Biochemist: The target is a carrier domain-containing protein from unclassified Acidobacteriota, possibly just one domain of it, and the binder is a 63-residue minibinder.

Target: MSGADGIDARILAFVLERFPFARQRRVAREDSLLESGIVDSLGVLELVEFLERTFGVSVTEEDLLPENFDSIRRMAEMVDRKVAGRQPAGDV

Starting design: SEQEEEDAREFALLMAGAYRLFQHQVARRKRQDGITDAEIEELGERVFAKAAELFERSVRARQ

Structure prediction before any mutation:
Amino acid sequence: MSGADGIDARILAFVLERFPFARQRRVAREDSLLESGIVDSLGVLELVEFLERTFGVSVTEEDLLPENFDSIRRMAEMVDRKVAGRQPAGDV
Amino acid sequence: SEQEEEDAREFALLMAGAYRLFQHQVARRKRQDGITDAEIEELGERVFAKAAELFERSVRARQ
Repeated sequence: MSGADGIDARILAFVLERFPFARQRRVAREDSLLESGIVDSLGVLELVEFLERTFGVSVTEEDLLPENFDSIRRMAEMVDRKVAGRQPAGDV
Repeated sequence: SEQEEEDAREFALLMAGAYRLFQHQVARRKRQDGITDAEIEELGERVFAKAAELFERSVRARQ
């Protein structure tokens, strides 16, 4: 399985690269990024830019909710839904 | 024009989303370690400047 597993890994890699305390704290998929203060509101907007560029998705105002960005898993789930929404016609 | 109205709506919606994230951060800071009015103001300026920057890049990407 290539594509789906890559979403989590790519988000994690970006978080570890961009947010110094994420690496120090050894952040995992389920760990809080917002309540821990590892990612602040500016960081969320940087994540939006990254997600849109990397996965070709559009993060809308409805998606800009704290709970959607509070962990790597939550962001990966959001990206998954948006990628699935672009699926080829006829598979369902 | 139609495009200018759609751009303005998109800008307003992005700012609303940014405001929600900003308020969540302020609420967290008040619970955990406190935040002054001056810090709130500066944080807001930085958040909305970044959101405006993202909007501008989105518009340029369409041209």

How does the binder sit?

Structural biologist: The structures and binding effects here all come from a prediction model, so they are informed guesses rather than measurements. The binder lays two helices against the target. On the first, R20 forms a salt bridge with target E61, L21 rests on target V44, L64 and P66, and Q25 hydrogen-bonds to target S41. Binder R28, R31 and Q32 meet the target loop at L34 and E35. On the second helix, V47, K50, L54 and R57 follow the target helix bearing L42, L45 and E49.

Biochemist: What happens with F22T and R46W in the binder?

Structural biologist: This step is expected to hurt badly, so the start remains the current lead. Binder F22 only grazes target S41, while R46 lies against target L42. The variant has no reliable placement on the target, and I can't separate the two swaps.

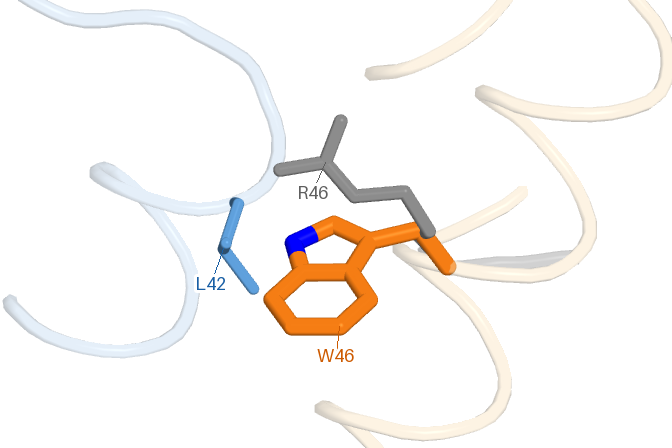
R46W beside target L42, with the old side chain gray, the new one orange and the target blue. In every panel, a dashed line is a polar contact in that particular model; a bond that most other predictions lack is treated as absent in the text.

Biochemist: And L54I with A61E?

Structural biologist: They are expected to help, and both enter the current lead. Like the leucine, binder I54 lies against target L45 and E49, while binder position 61 has no steady contact before or after. Isoleucine branches closer to the backbone and may fit that patch better, but the contacts don't show which swap matters.

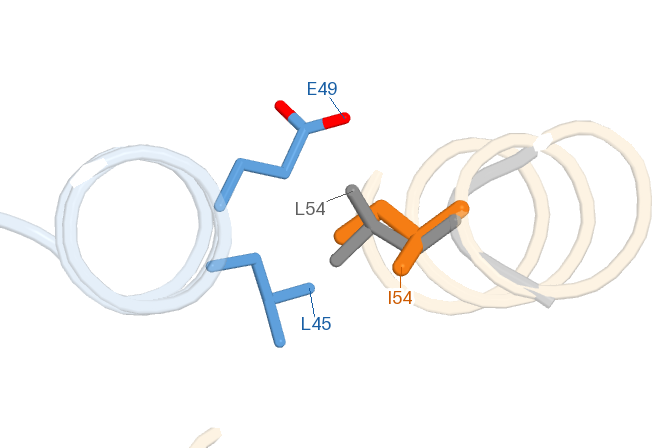
L54I with target L45 and E49.

Biochemist: What about A16N and Q32N?

Structural biologist: Little change is expected, and neither is kept. Binder position 16 brushes target E61 either way. The shorter N32 gives up the glutamine's hydrogen bonds to target E35, but binder R28 gains one to that residue's backbone, which may compensate.

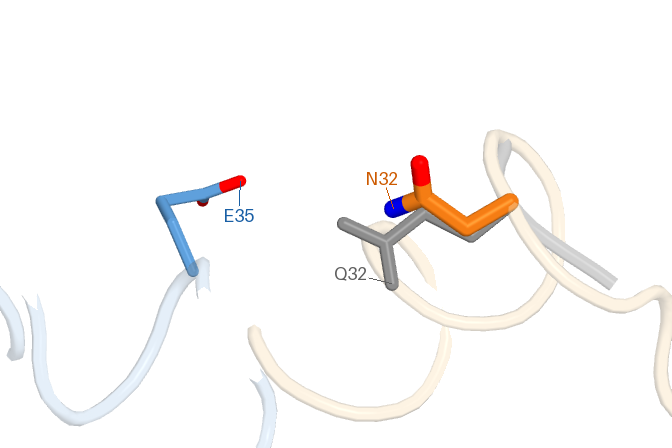
Q32N with target E35.

Biochemist: How do R28Y and L43R fare?

Structural biologist: They are expected to hurt a great deal. Binder R43 gains a salt bridge to target D40 and contact with target L42. However, Y28 hydrogen-bonds to the target backbone at E35 instead of L34, and binder R31 and Q32 lose their bonds to E35. The disturbance along that loop may outweigh the new charge pair.

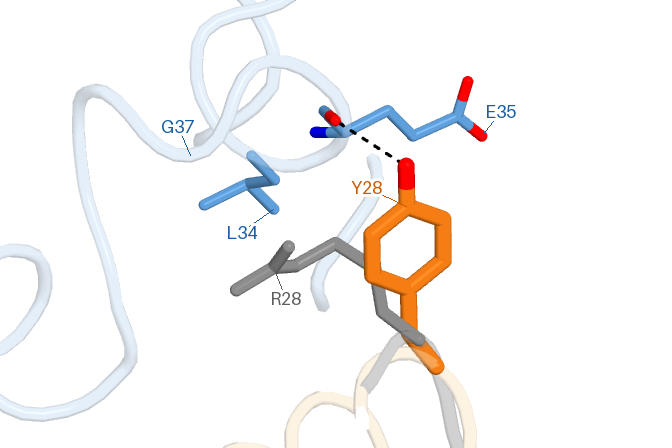
R28Y with target L34, E35 and G37.

Biochemist: What does A38E do alone?

Structural biologist: It should make essentially no difference, and the current lead stands. Neither alanine nor glutamate at this binder position makes steady contact with the target, so the added charge has no evident partner there.

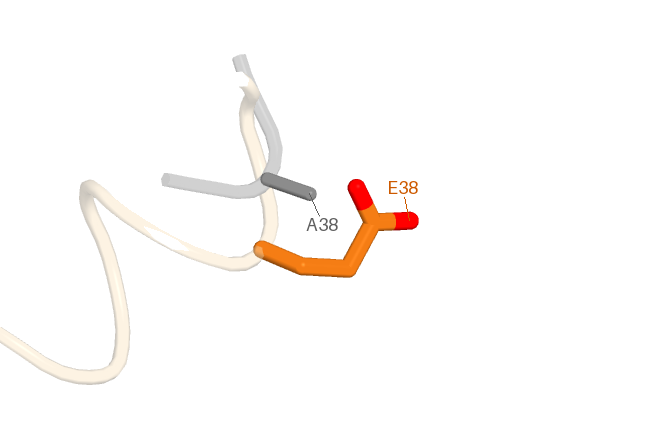
A38E, with no target residue near enough to draw.

Biochemist: And F22L?

Structural biologist: That swap is expected to help, and it joins the current lead. Both side chains only skim target S41, so the contacts don't explain the gain. Leucine is smaller and favors helices, so it might support the binder's own fold.

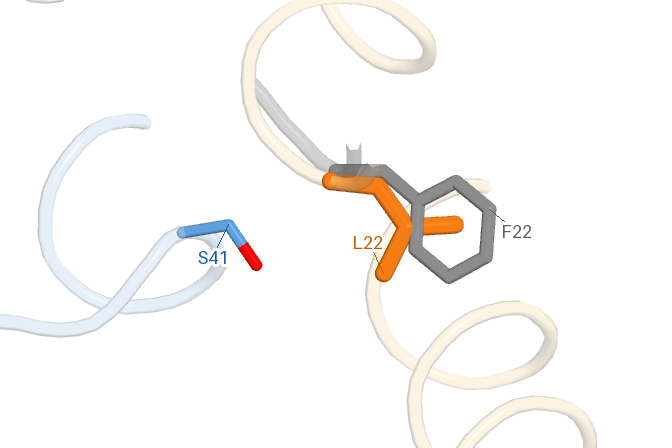
F22L with target S41.

Biochemist: What comes of Q25M?

Structural biologist: Expect it to hurt severely. Binder Q25 nestles against target D40 and S41, hydrogen-bonding to both the backbone and the side chain of S41. With methionine, no dependable binding arrangement emerges. It has a similar reach but lacks the amide, suggesting that this spot needs a polar partner.

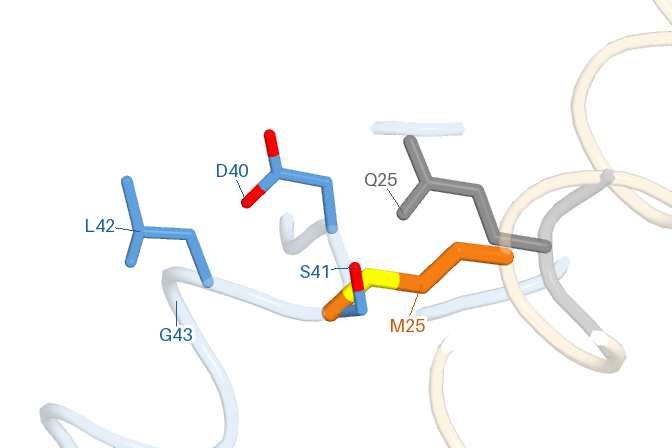
Q25M, laid onto the earlier design's pose, with target D40, S41, L42 and G43.

Biochemist: Suppose the step is R20M with H24L?

Structural biologist: The pair is expected to hurt greatly. Besides pairing with target E61, binder R20 hydrogen-bonds to the backbone of target L64 and leans on L65. Binder H24 rests against target L34 and P66. Methionine cannot supply arginine's polar bonds, a plausible cause, but the variant's placement is uncertain and either swap could contribute.

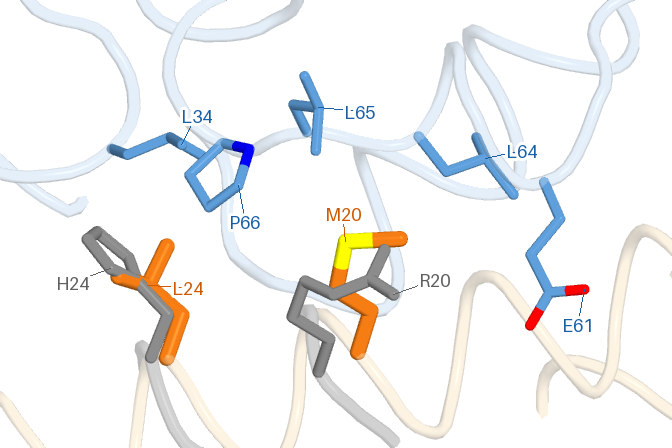
R20M and H24L with target L34, E61, L64, L65 and P66.

Biochemist: And R20M with I54R?

Structural biologist: This too is expected to hurt badly, and no convincing complex appears. The binder gives up R20 again, and puts a charge where I54 covers the nonpolar target L45. The shared R20M looks suspicious, though neither step isolates it.

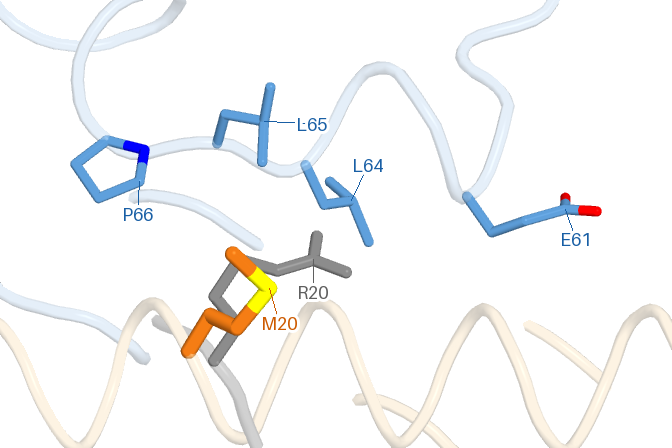
R20M with target E61, L64, L65 and P66.

Biochemist: How about L22Y?

Structural biologist: It is expected to hurt, so leucine stays. Tyrosine also merely grazes target S41, leaving no explanation in the contacts. Since leucine outperforms both phenylalanine and tyrosine, an aromatic ring may be awkward at this binder position.

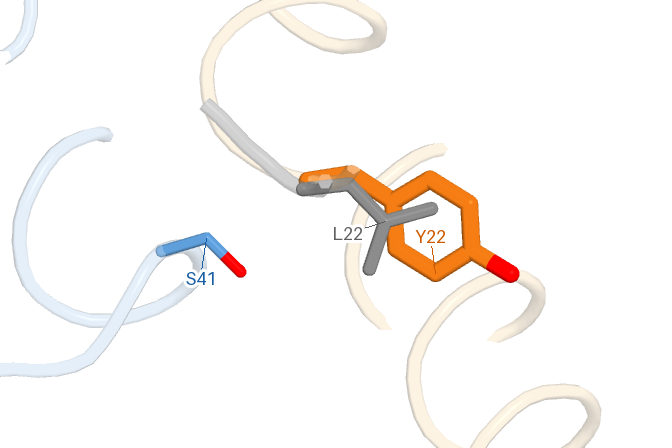
L22Y with target S41.

Biochemist: What about Q32N together with V47L?

Structural biologist: Together they are expected to hurt considerably. Binder N32 loses the hydrogen bond to the backbone of target E35. Binder L47 keeps valine's contacts with target S41 and L42 and adds L45, which binder L21 now reaches too. Because Q32N is tolerated alongside A16N, I suspect the larger leucine fits poorly, though that isn't isolated. Extra contact need not mean a better fit.

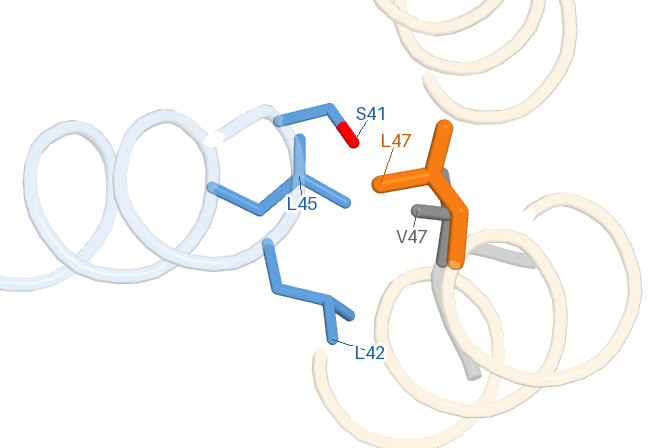
V47L with target S41, L42 and L45.

Biochemist: And L13A with R28L?

Structural biologist: The expected effect is about neutral, and neither carries forward. Binder A13 still touches target E61. Binder L28 still lies against target E35 but lacks arginine's hydrogen bond to the L34 backbone. That bond seems dispensable, at least in this pairing.

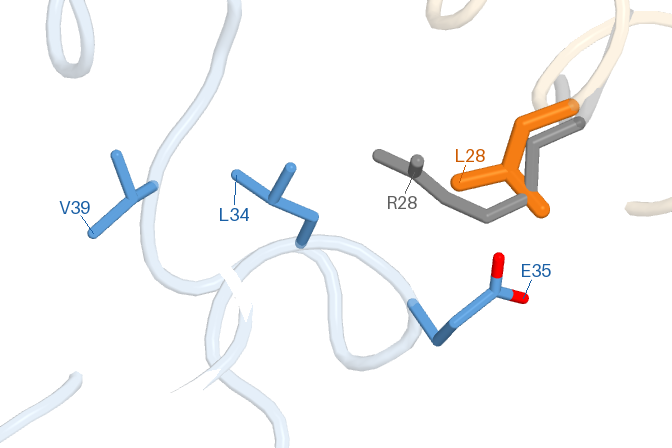
R28L with target L34, E35 and V39.

Biochemist: What do A18F and A51I do?

Structural biologist: They are expected to hurt sharply. Both binder alanines lightly touch target L45, and A18 also brushes target L64. With the larger side chains, the binder can't be placed with confidence. Small residues here may let the helices pack together and approach the target, although one swap alone could be responsible.

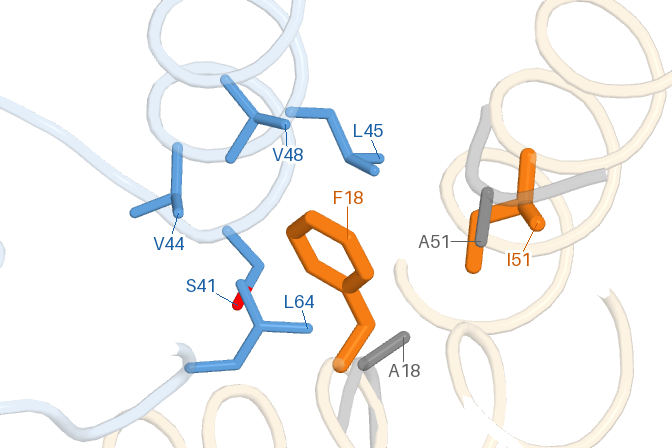
A18F and A51I with target S41, V44, L45, V48 and L64.

Biochemist: How does R20K with R28D turn out?

Structural biologist: That step is expected to hurt a lot. Binder K20 keeps the positive charge, yet loses the salt bridge to target E61 and only grazes target L64. Binder D28 has no steady hold on the target loop, perhaps because it is short and repelled by target E35. Either loss could matter.

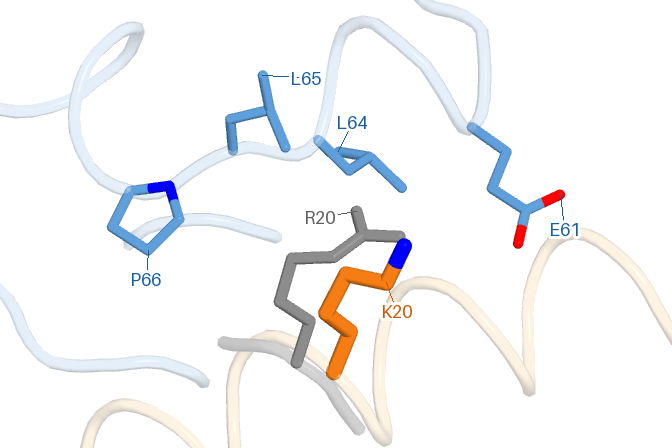
R20K with target E61, L64, L65 and P66.

Biochemist: And R46Y by itself?

Structural biologist: It is expected to hurt severely. In the current lead, binder R46 hardly touches target L42, so its contacts don't explain why the variant finds no reliable placement. Taken with the step containing R46W, this suggests that aromatic bulk is unwelcome, or that positive charge is useful near this acidic surface.

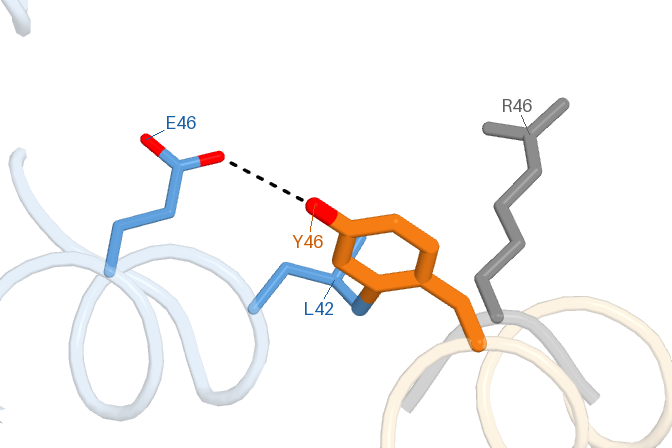
R46Y with target L42 and E46.

Biochemist: What about R20E alone?

Structural biologist: Reversing that charge is expected to hurt. Binder E20 only skims target L64 and P66, with no salt bridge to target E61 and no backbone hydrogen bond. Binder Q25 also loses its packing against target S41. With the methionine and lysine steps, this suggests the site favors arginine's combination of charge, reach and hydrogen bonding.

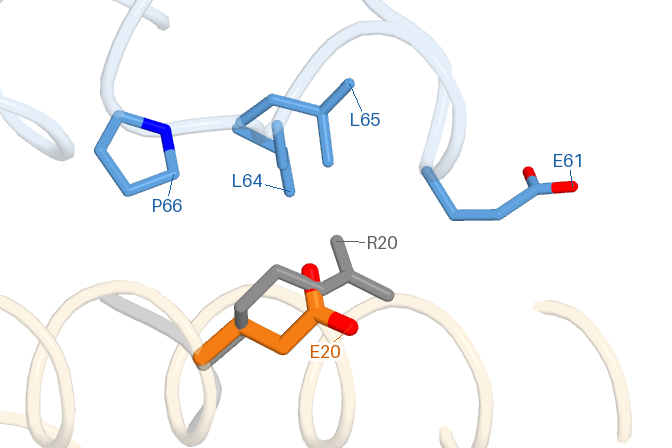
R20E with target E61, L64, L65 and P66.

Biochemist: What happens with E45R and S58R?

Structural biologist: These are expected to help, and both go into the current lead. Where binder S58 has no steady contact, R58 forms a salt bridge with target E52 and a hydrogen bond to the backbone of target V59. Binder L21 also picks up target L45. Arginine's long reach at 58 is the likelier explanation, since binder position 45 stays out of steady contact, but E45R could contribute through overall charge.

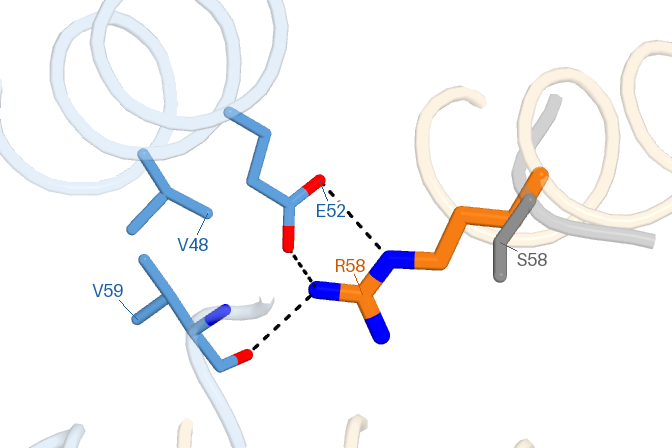
S58R with target V48, E52 and V59.

Biochemist: And L13V with R58Y?

Structural biologist: They are expected to hurt greatly, so the current lead holds. Binder L13 rests on target E61 and R58 engages target E52 and V59, whereas the variant has no trustworthy placement. Tyrosine cannot make the salt bridge, but neither can the earlier serine, so the ring's bulk or valine's weaker taste for helices may also matter.

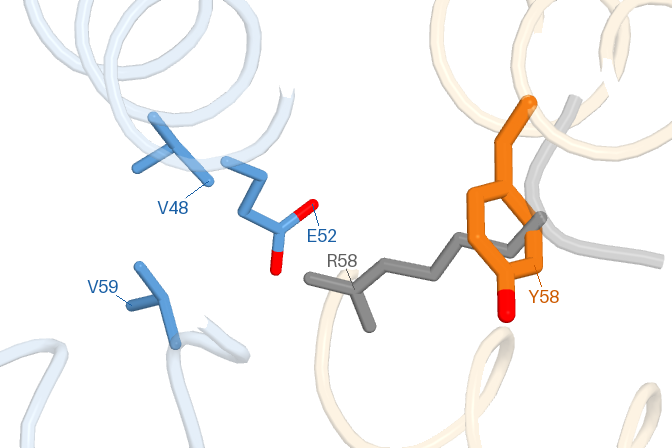
R58Y with target V48, E52 and V59.

Biochemist: Which design comes out best overall?

Structural biologist: The one carrying F22L, E45R, L54I, S58R and A61E. Together these swaps are expected to help greatly relative to the start, and the interface is predicted with confidence.

Final design: SEQEEEDAREFALLMAGAYRLLQHQVARRKRQDGITDAEIEELGRRVFAKAAEIFERRVRERQ

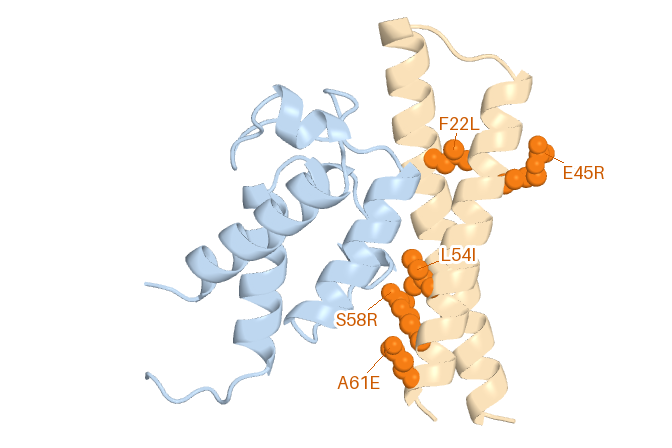
The whole final complex, with the target pale blue, the binder pale orange and the side chains that differ from the start as orange spheres.

Biochemist: So what does this target want from a binder?

Structural biologist: The predictions favor a compact nonpolar center bordered by hydrogen bonds and positive charges. On the binder's first helix, that means arginine at 20 for target E61 and the L64 backbone, and glutamine at 25 for target S41. Binder L21 covers the target's nonpolar patch and R31 pairs with target E35, though neither is varied. Binder positions 13, 28 and 32 seem to allow some substitutions.

On the second helix, the predictions favor valine at 47 against target S41 and L42, isoleucine at 54 against target L45, and arginine at 46 and 58, the latter reaching target E52. Binder K50 and R57 supply salt bridges to target E49. The preferences at 47, 54 and 58 rest on paired swaps, so they are less certain.

The predictions argue against replacing binder R20, removing the amide at 25, or putting aromatic rings at 22 or 46, with leucine preferred at 22. More tentatively, they discourage extra bulk at binder 18, 47 and 51, tyrosine or aspartate at 28, and tyrosine at 58.